# Substitutions in a nanobody against a nucleotidyltransferase domain-containing protein

The starting design is a nanobody (VHH) modelled with all three CDR loops against its target, a nucleotidyltransferase domain-containing protein.

Target sequence, possibly a single domain: MQSYVQEKSLNSVRVFWLRQDELIRDLKKVAERIGREDRNVVKIVLFGSIARKKGVPGSDADILILLEKDRRHFLERMEDYRERFSSIRFPLDVFVYTLEEVENPIVKEAVDKGIVLFER

Starting nanobody: QVQLVESGGGLVQPGGRLRLSCAASGFTSSINSMQWYRQSPGTERELVAAIFIKFNSSDYGDSVKGRFTISRDNAKTTVYLEMNSLKPEDTATYYCSAFVHNTRYWGRGTQVTVSS

Backbone model:
């Protein structure tokens, strides 16, 4: 099982860093699979510190998923889509909104500052 | 060592108000979000409110929207639920929950009873 966090000793100090390019590549592969398999998915966006290449080992990867529609409660959507990223062994914070909800501040931040992983 | 401790529950008349607190301790990683859930005997656990700490954004269950407010302190270690215009239907055990690195933690709950 692969880890995105690297450890090395330098001058008797343990140093940790995040292999961000590898993480982003793997997230993109999963996002593309999800988009192909689920016609309801309009866009998937990586945002937050990982998207800006400022991630650290303690970071979460922030993922926005835009759906065409979904009548489920917000947290039910999040649980469903988080499970679909389960092959990614890294903490994820998944936010799921519909096209009717694009005024939500989280959606605005992701669209403004994120990296598109999938778009229909 | 991870601990979520709820307080502030009790007996209140319809139309009354309560403030629940949830103190989080023992977490070594930053908490992504915190929630309040509630459950009455014989029912499924219901989401009441959520706060997404990094983005300072909140969401509410339909049945409490406009009556309940979730908030946090400046240190982000305590989360509150302000409950106004309480109804008998709000009677339940209220649970605090925290989400950290793909893992959900639960408190033991505090009882809220709304009755004449």
């Amino acid at each position: 099982m692969q880890s995105y966090v690297q450890e090395k000793s330098l001058n008797s100090v343990r140093v940790f860093w995040l292999r961000q390019d590898e993480l982003i590549r793997d997230l993109k592969k999963v996002a593309e699979r999800i988009g192909r398999e689920d016609r309801n998915v309009v866009k998937i966006v990586l945002f937050g510190s990982i998207a800006r290449k400022k991630g650290v080992p303690g970071s979460d990867a922030d993922i926005l998923i835009l759906l065409e529609k979904d009548r489920r409660h917000f947290l039910e959507r999040m649980e469903d889509y988080r499970e679909r990223f389960s092959s990614i062994r890294f903490p994820l914070d998944v936010f799921v909104y519909t096209l009717e909800e694009v005024e939500n501040p989280i959606v605005k931040e992701a669209v403004d500052k994120g990296i598109v992983l999938f778009e229909r | 060592q991870v601990q979520l401790v709820e307080s502030g529950g009790g007996l209140v008349q319809p139309g009354g108000r309560l403030r629940l607190s949830c103190a989080a301790s023992g977490f070594t990683s930053s908490i992504n979000s915190m929630q309040w859930y509630r459950q009455s005997p014989g029912t499924e656990r219901e989401l009441v409110a959520a706060i997404f700490i990094k983005f300072n954004s909140s969401d509410y269950g339909d049945s409490v929207k406009g009556r309940f407010t979730i908030s946090r302190d400046n240190a982000k270690t305590t989360v509150y639920l302000e409950m106004n215009s309480l109804k008998p239907e709000d009677t339940a055990t209220y649970y605090c929950s925290a989400f950290v690195h793909n893992t959900r933690y639960w408190g033991r709950g505090t009882q809220v009873t709304v009755s004449s």

Numbering runs sequentially along each chain and follows no antibody scheme. Residues belong to the nanobody unless marked as the target's.

CDR2 supplies the main hydrophobic contacts. F52 rests on target F74 and F95, F55 lies among target F47, D62, F95, I106 and E109, and K54 forms a salt bridge with target D62. In CDR1, N32 hydrogen-bonds to target D60 and D93. In CDR3, F99 leans on target R82, H101 bonds to target D60, and N102 bonds to the backbone of target L92.

All structures and outcomes here are computed predictions, with no assay behind them. Each variant is compared with the parent sequence, meaning the best design so far.

## F52->Y/H101->N

F52->Y/H101->N is predicted to be harmful. Tyrosine adds a hydroxyl beside target F74 and F95, while asparagine replaces a ring that touches target P91 and bonds to target D60. The variant has no reliable placement, so its new contacts are unknown.

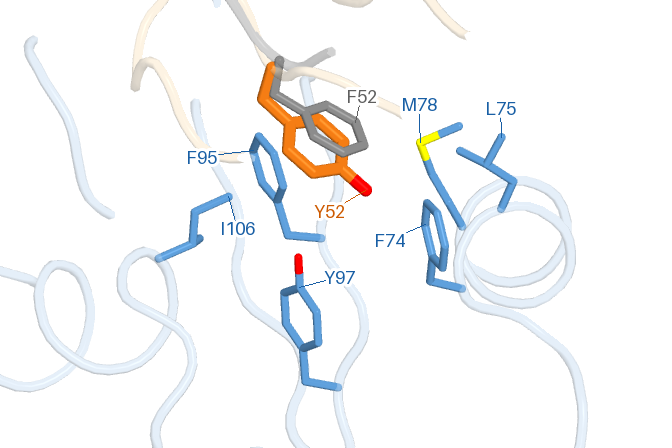
F52->Y, with the old side chain in gray, the new one in orange, and target residues including F74 and F95 in blue. These views use one predicted model apiece and draw its polar contacts as dashes; the discussion ignores those that don't recur across predictions.

## N32->L/N102->Y

The pair N32->L/N102->Y is also predicted to be harmful. Leucine cannot make side-chain hydrogen bonds to target D60 and D93, and tyrosine needs more room beside target P91. Either could matter, but the resulting pose is uncertain.

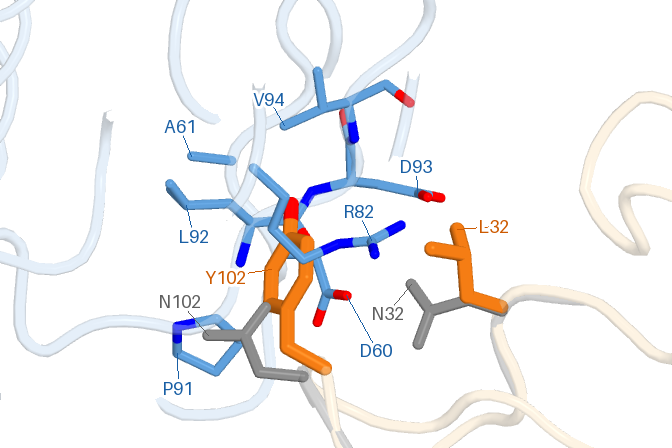
N102->Y and N32->L, laid onto the parent's pose, near target D60, P91 and D93.

## F52->Y/N102->Y/R104->Y

Together, F52->Y/N102->Y/R104->Y are predicted to be very harmful. R104 in CDR3 only grazes target E79, whereas the other two positions hold established contacts. Disturbing those may be the cost, though there is no dependable structure to confirm it.

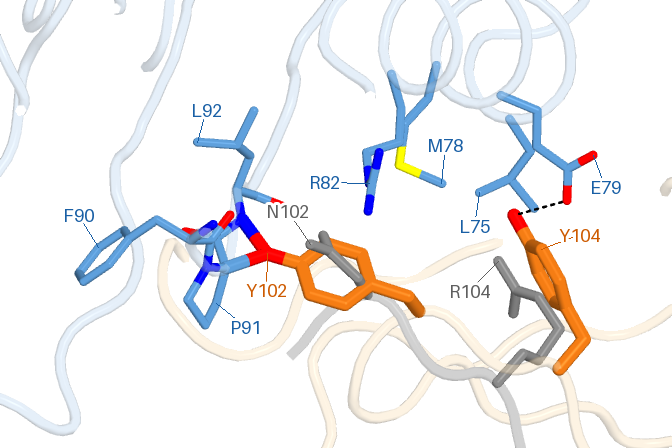
N102->Y and R104->Y with target E79, R82 and P91.

## N32->L/N102->G

For N32->L/N102->G, the predicted effect is harmful, and the placement is unclear. Both tiny and bulky replacements at 102 have now lost alongside L32. Crowding at 102 cannot explain both, so losing the asparagines' hydrogen bonds seems a likelier common cause.

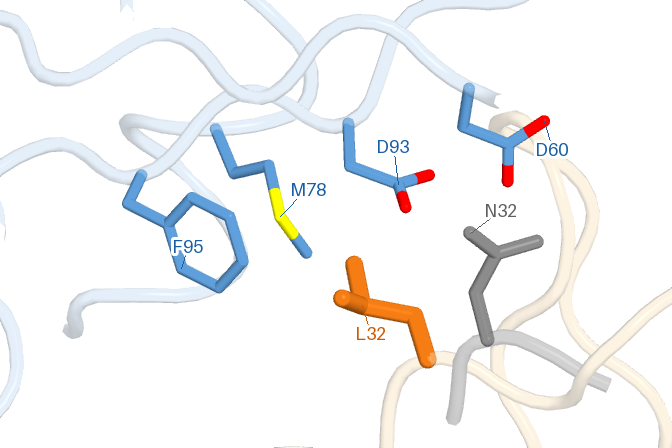
N32->L beside target D60, D93 and F95.

## N32->L/F52->Y/N102->Y

Combining N32->L/F52->Y/N102->Y is predicted to be harmful. It alters a contact in every CDR, facing target D93, F95 and P91 respectively. No convincing pose emerges to show whether anything compensates for the two asparagines.

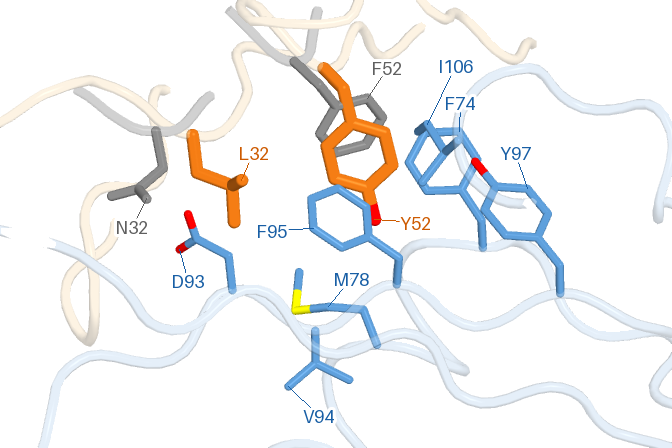
F52->Y and N32->L near target F74, D93 and F95.

## A50->I/N102->H

A50->I/N102->H comes out as harmful in the prediction. A50 in CDR2 just brushes target L75, and a branched isoleucine may not fit that gap. Histidine could also upset the bond to the backbone of target L92. Without a trustworthy pose, both ideas remain guesses.

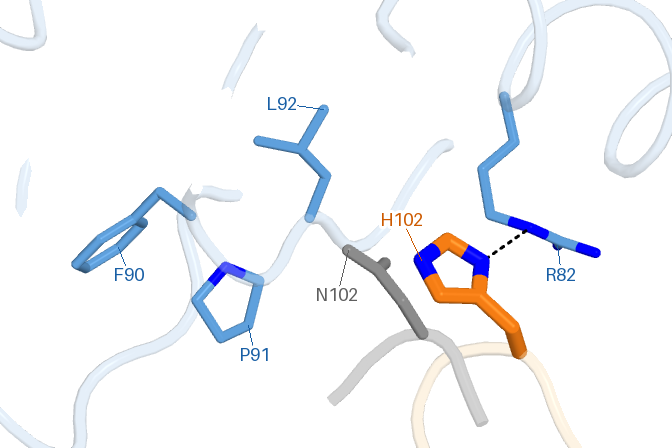
N102->H next to target R82, P91 and L92.

## F52->K/H101->Y

F52->K/H101->Y is predicted to be strongly harmful. Lysine puts a charge where a phenyl ring meets target F74 and F95, and burying an unpaired charge is usually costly. The bond from H101 to target D60 is also at risk, and the unresolved pose cannot separate these effects.

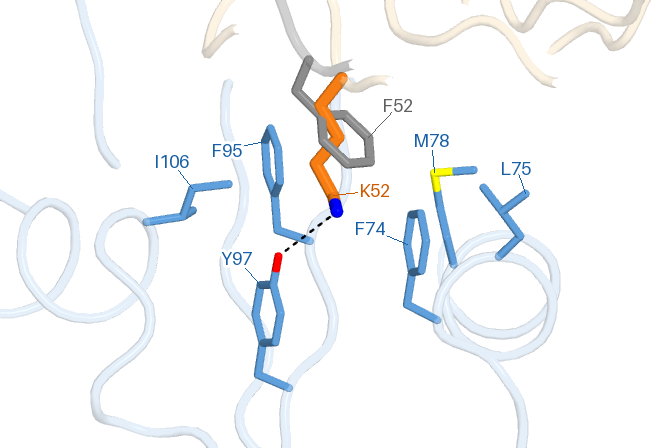
F52->K facing target F74, F95 and I106.

## F55->Y/R104->Y

F55->Y/R104->Y is predicted to be helpful, and this variant becomes the parent sequence. Y55 keeps all of the phenylalanine's contacts and adds a hydrogen bond to target D62. Y104 both lies against and bonds to target E79, which arginine hardly reaches.

Tyrosine plausibly suits both sites because it combines a broad ring with a hydroxyl that can donate to a carboxylate. Neither substitution is tested alone.

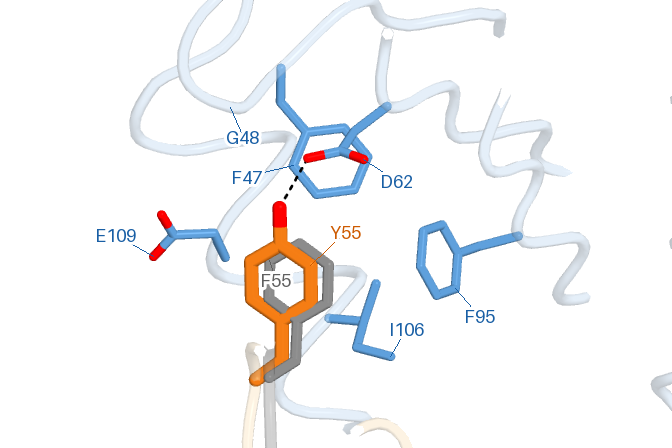
F55->Y among target F47, D62, F95 and I106.

## D59->H/F99->D/Y104->N

On the new parent, D59->H/F99->D/Y104->N is predicted to be harmful. H59 in CDR2 turns marginal contacts with target F74 and Y97 into close ones, bonding to the latter, and S57 gains a bond to target N104.

However, D99 scarcely reaches target R82 despite their opposite charges, and position 104 lets go of target E79. N32 and H101 also lose their bonds to target D60. The losses apparently outweigh the gains.

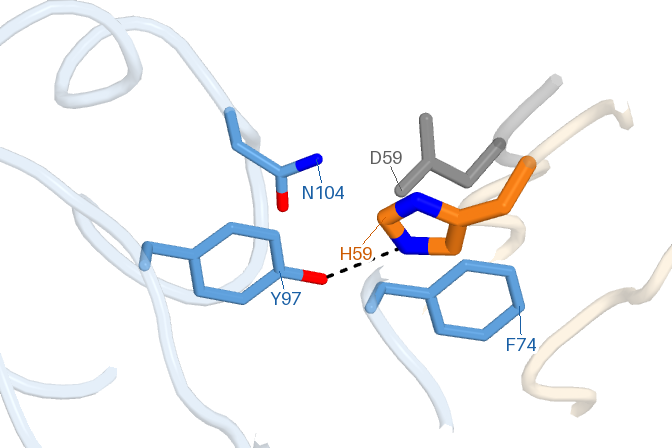
D59->H with target F74, Y97 and N104.

## Y55->K/S57->D

The prediction for Y55->K/S57->D is very harmful. It removes a well-surrounded ring and places two charges near the hydrophobic target I106, which both original residues touch. That mismatch is a reasonable suspect, although the variant cannot be placed reliably.

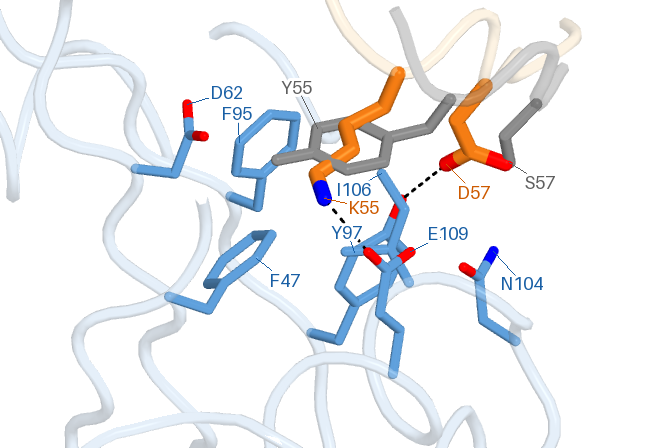
Y55->K and S57->D near target D62, F95 and I106.

## F52->L/N102->Q

F52->L/N102->Q is predicted to be very harmful too, with no settled pose. In this parent, F52 contacts target F74, F95 and I106, while N102 only skims the surface. This hints that 52 needs a flat ring as well as hydrophobicity, though glutamine may contribute.

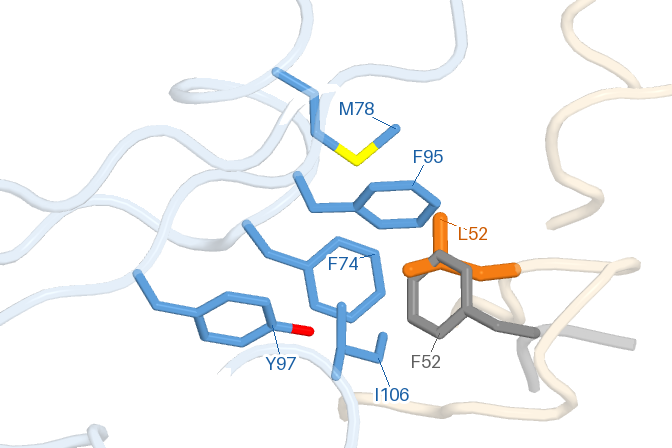
F52->L against target F74, F95 and I106.

## N32->L/F52->Y/V100->A

N32->L/F52->Y/V100->A is predicted to be helpful, and all three substitutions join the parent sequence. L32 trades hydrogen bonds for packing against target D93 and F95, and Y52 retains the contacts of F52. Position 100 has no steady target contact before or after.

The nanobody also shifts. L47 reaches target H73, S57 bonds to target N104, and D59 bonds to the backbone of target F74. Meanwhile, Y55 leaves target D62 and Y37 leaves target L75.

L32 and Y52 both appear in earlier losing variants, so context seems to matter. A100 or the inherited Y55 and Y104 may permit the new fit.

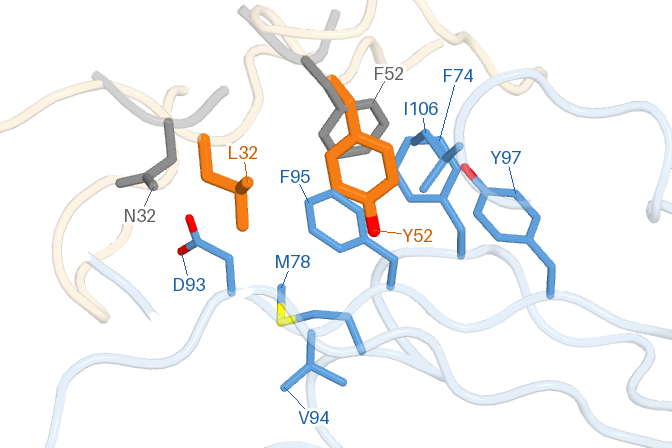
F52->Y and N32->L alongside target F74, D93 and F95.

## F99->I/Y104->Q

A strongly harmful effect is predicted for F99->I/Y104->Q. F99 now rests on target M78, but isoleucine makes only glancing contact there. Q104 fails to hold target E79, and D59 loses its backbone bond to target F74. Both CDR3 positions may need a ring's reach.

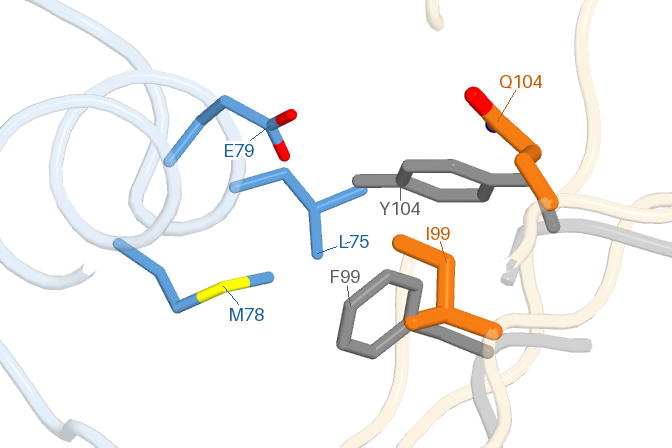
Y104->Q and F99->I opposite target L75, M78 and E79.

## L32->G/S58->Y/Y104->I

L32->G/S58->Y/Y104->I is predicted to be very harmful. Glycine removes the side chain touching target D93 and F95, isoleucine has no hydroxyl for target E79, and tyrosine adds bulk near target F74. The pose is too uncertain to apportion blame.

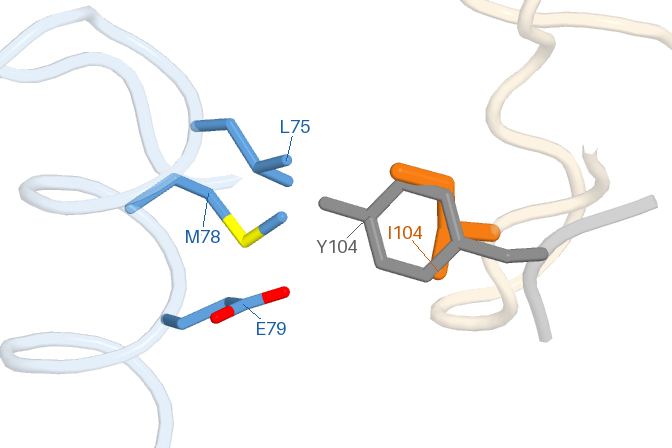
Y104->I near target L75, M78 and E79.

## Y52->F/Y104->F

Y52->F/Y104->F, which removes two hydroxyls, is predicted to be very harmful. F52 keeps its neighbours and adds target M78, Y55 regains its bond to target D62, and F99 reaches target R82 again. F104 still touches target E79 but cannot hydrogen-bond to it. That bond is the visible loss and the natural suspect, although the change at 52 is not ruled out.

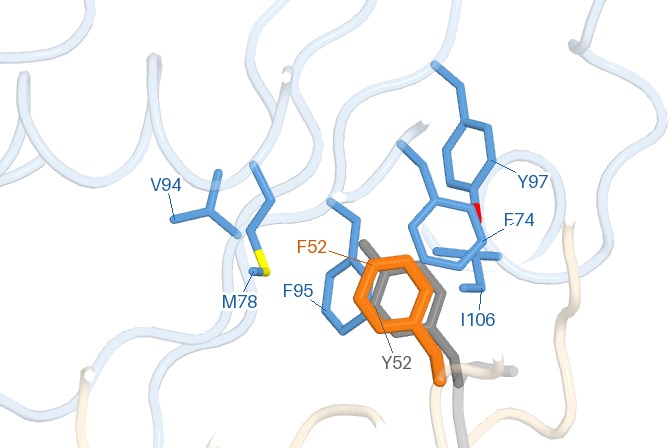
Y52->F among target F74, M78, F95 and I106.

## L32->Y/S58->Y

With L32->Y/S58->Y, the variant is predicted to be harmful. Y32 adds contact with target M78 and a bond to the backbone of target V94. Y58 finds no steady partner, and neighbouring D59 loses its backbone bond to target F74. Bulk at 58 may disturb CDR2, but the contacts do not settle it.

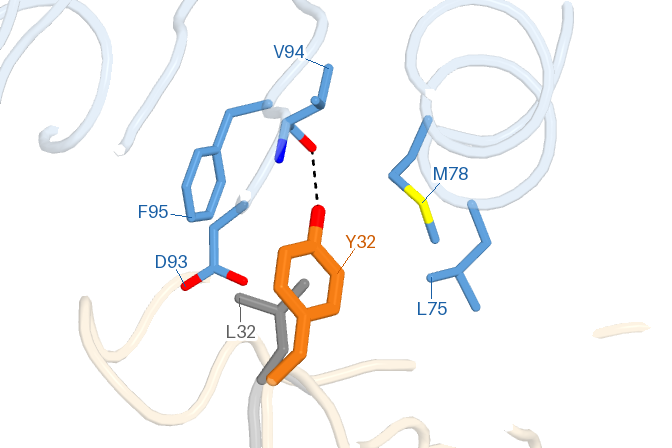
L32->Y beside target M78, D93, V94 and F95.

## F99->Y/N102->Y

F99->Y/N102->Y is predicted to be helpful and is carried into the parent sequence. Y99 stays on target M78 and bonds to target R82, the parent's partner for N102. Y102 spreads over target R82 and P91 and bonds to the backbone of target L92.

The two may cooperate, with Y99 taking over the arginine bond while Y102 covers more surface. That could help explain why earlier Y102 variants, which lack Y99, fare differently.

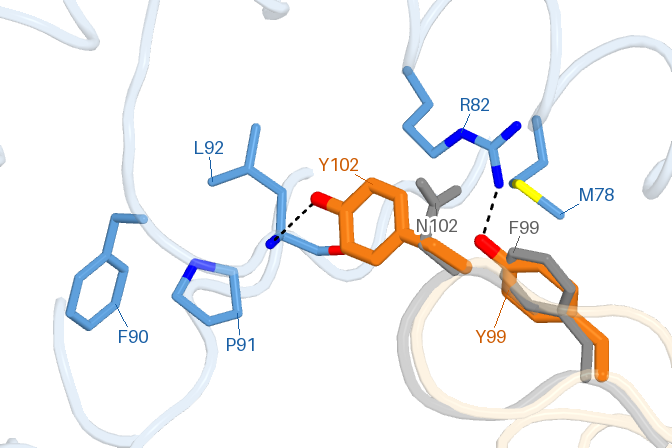
N102->Y and F99->Y with target M78, R82, P91 and L92.

## L32->A/Y99->W/Y104->L

L32->A/Y99->W/Y104->L is predicted to be strongly harmful. Alanine offers less surface to target F95, and the other substitutions remove the tyrosines that bond to target R82 and E79. These are plausible costs, but no reliable pose shows the new contacts.

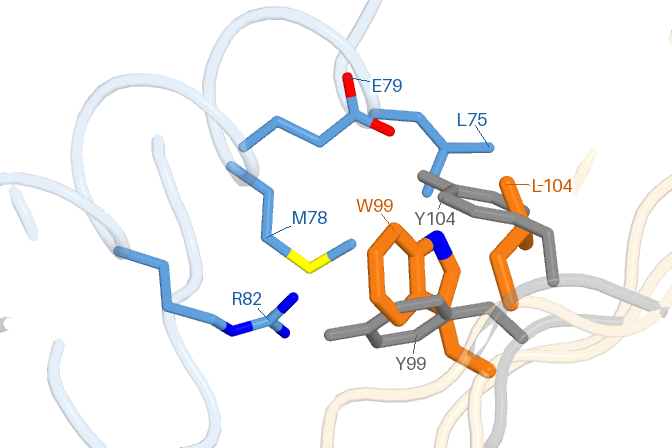
Y99->W and Y104->L facing target M78, E79 and R82.

## The resulting design and what the target favors

The best design overall carries N32->L/F52->Y/F55->Y/F99->Y/V100->A/N102->Y/R104->Y. It is predicted to be far better than the start, with a confidently modelled interface.

Final sequence: QVQLVESGGGLVQPGGRLRLSCAASGFTSSILSMQWYRQSPGTERELVAAIYIKYNSSDYGDSVKGRFTISRDNAKTTVYLEMNSLKPEDTATYYCSAYAHYTYYWGRGTQVTVSS

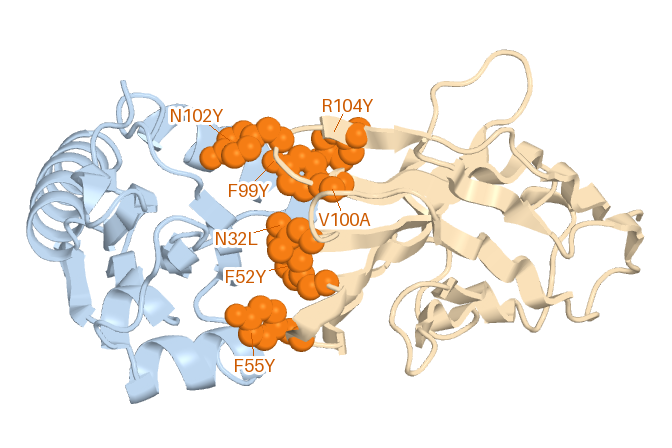
The whole final complex, with the target in pale blue, the nanobody in pale orange, and side chains that differ from the start as orange spheres.

The predictions favor a hydrophobic centre over target F74, F95 and I106, with aromatic rings at 52 and 55 and, in this background, leucine at 32. Beside it, small A50 fits against target F74 and L75, while polar S57 and D59 bond to target N104 and the backbone of target F74.

In CDR3 they favor tyrosines that both pack and hydrogen-bond: Y99 at target M78 and R82, Y102 at target P91 and L92, and Y104 at target E79. Every variant that replaces Y104 does worse, although each carries other substitutions too.

The predictions argue against charges at 52, 55 or 57, non-aromatic residues at 99, and bulk at 50 or 58, all judged from combined changes. They also caution against treating substitutions as independent: L32, Y52 and Y102 lose together on the starting sequence, yet all belong to the best design once Y55, Y99, A100 and Y104 accompany them.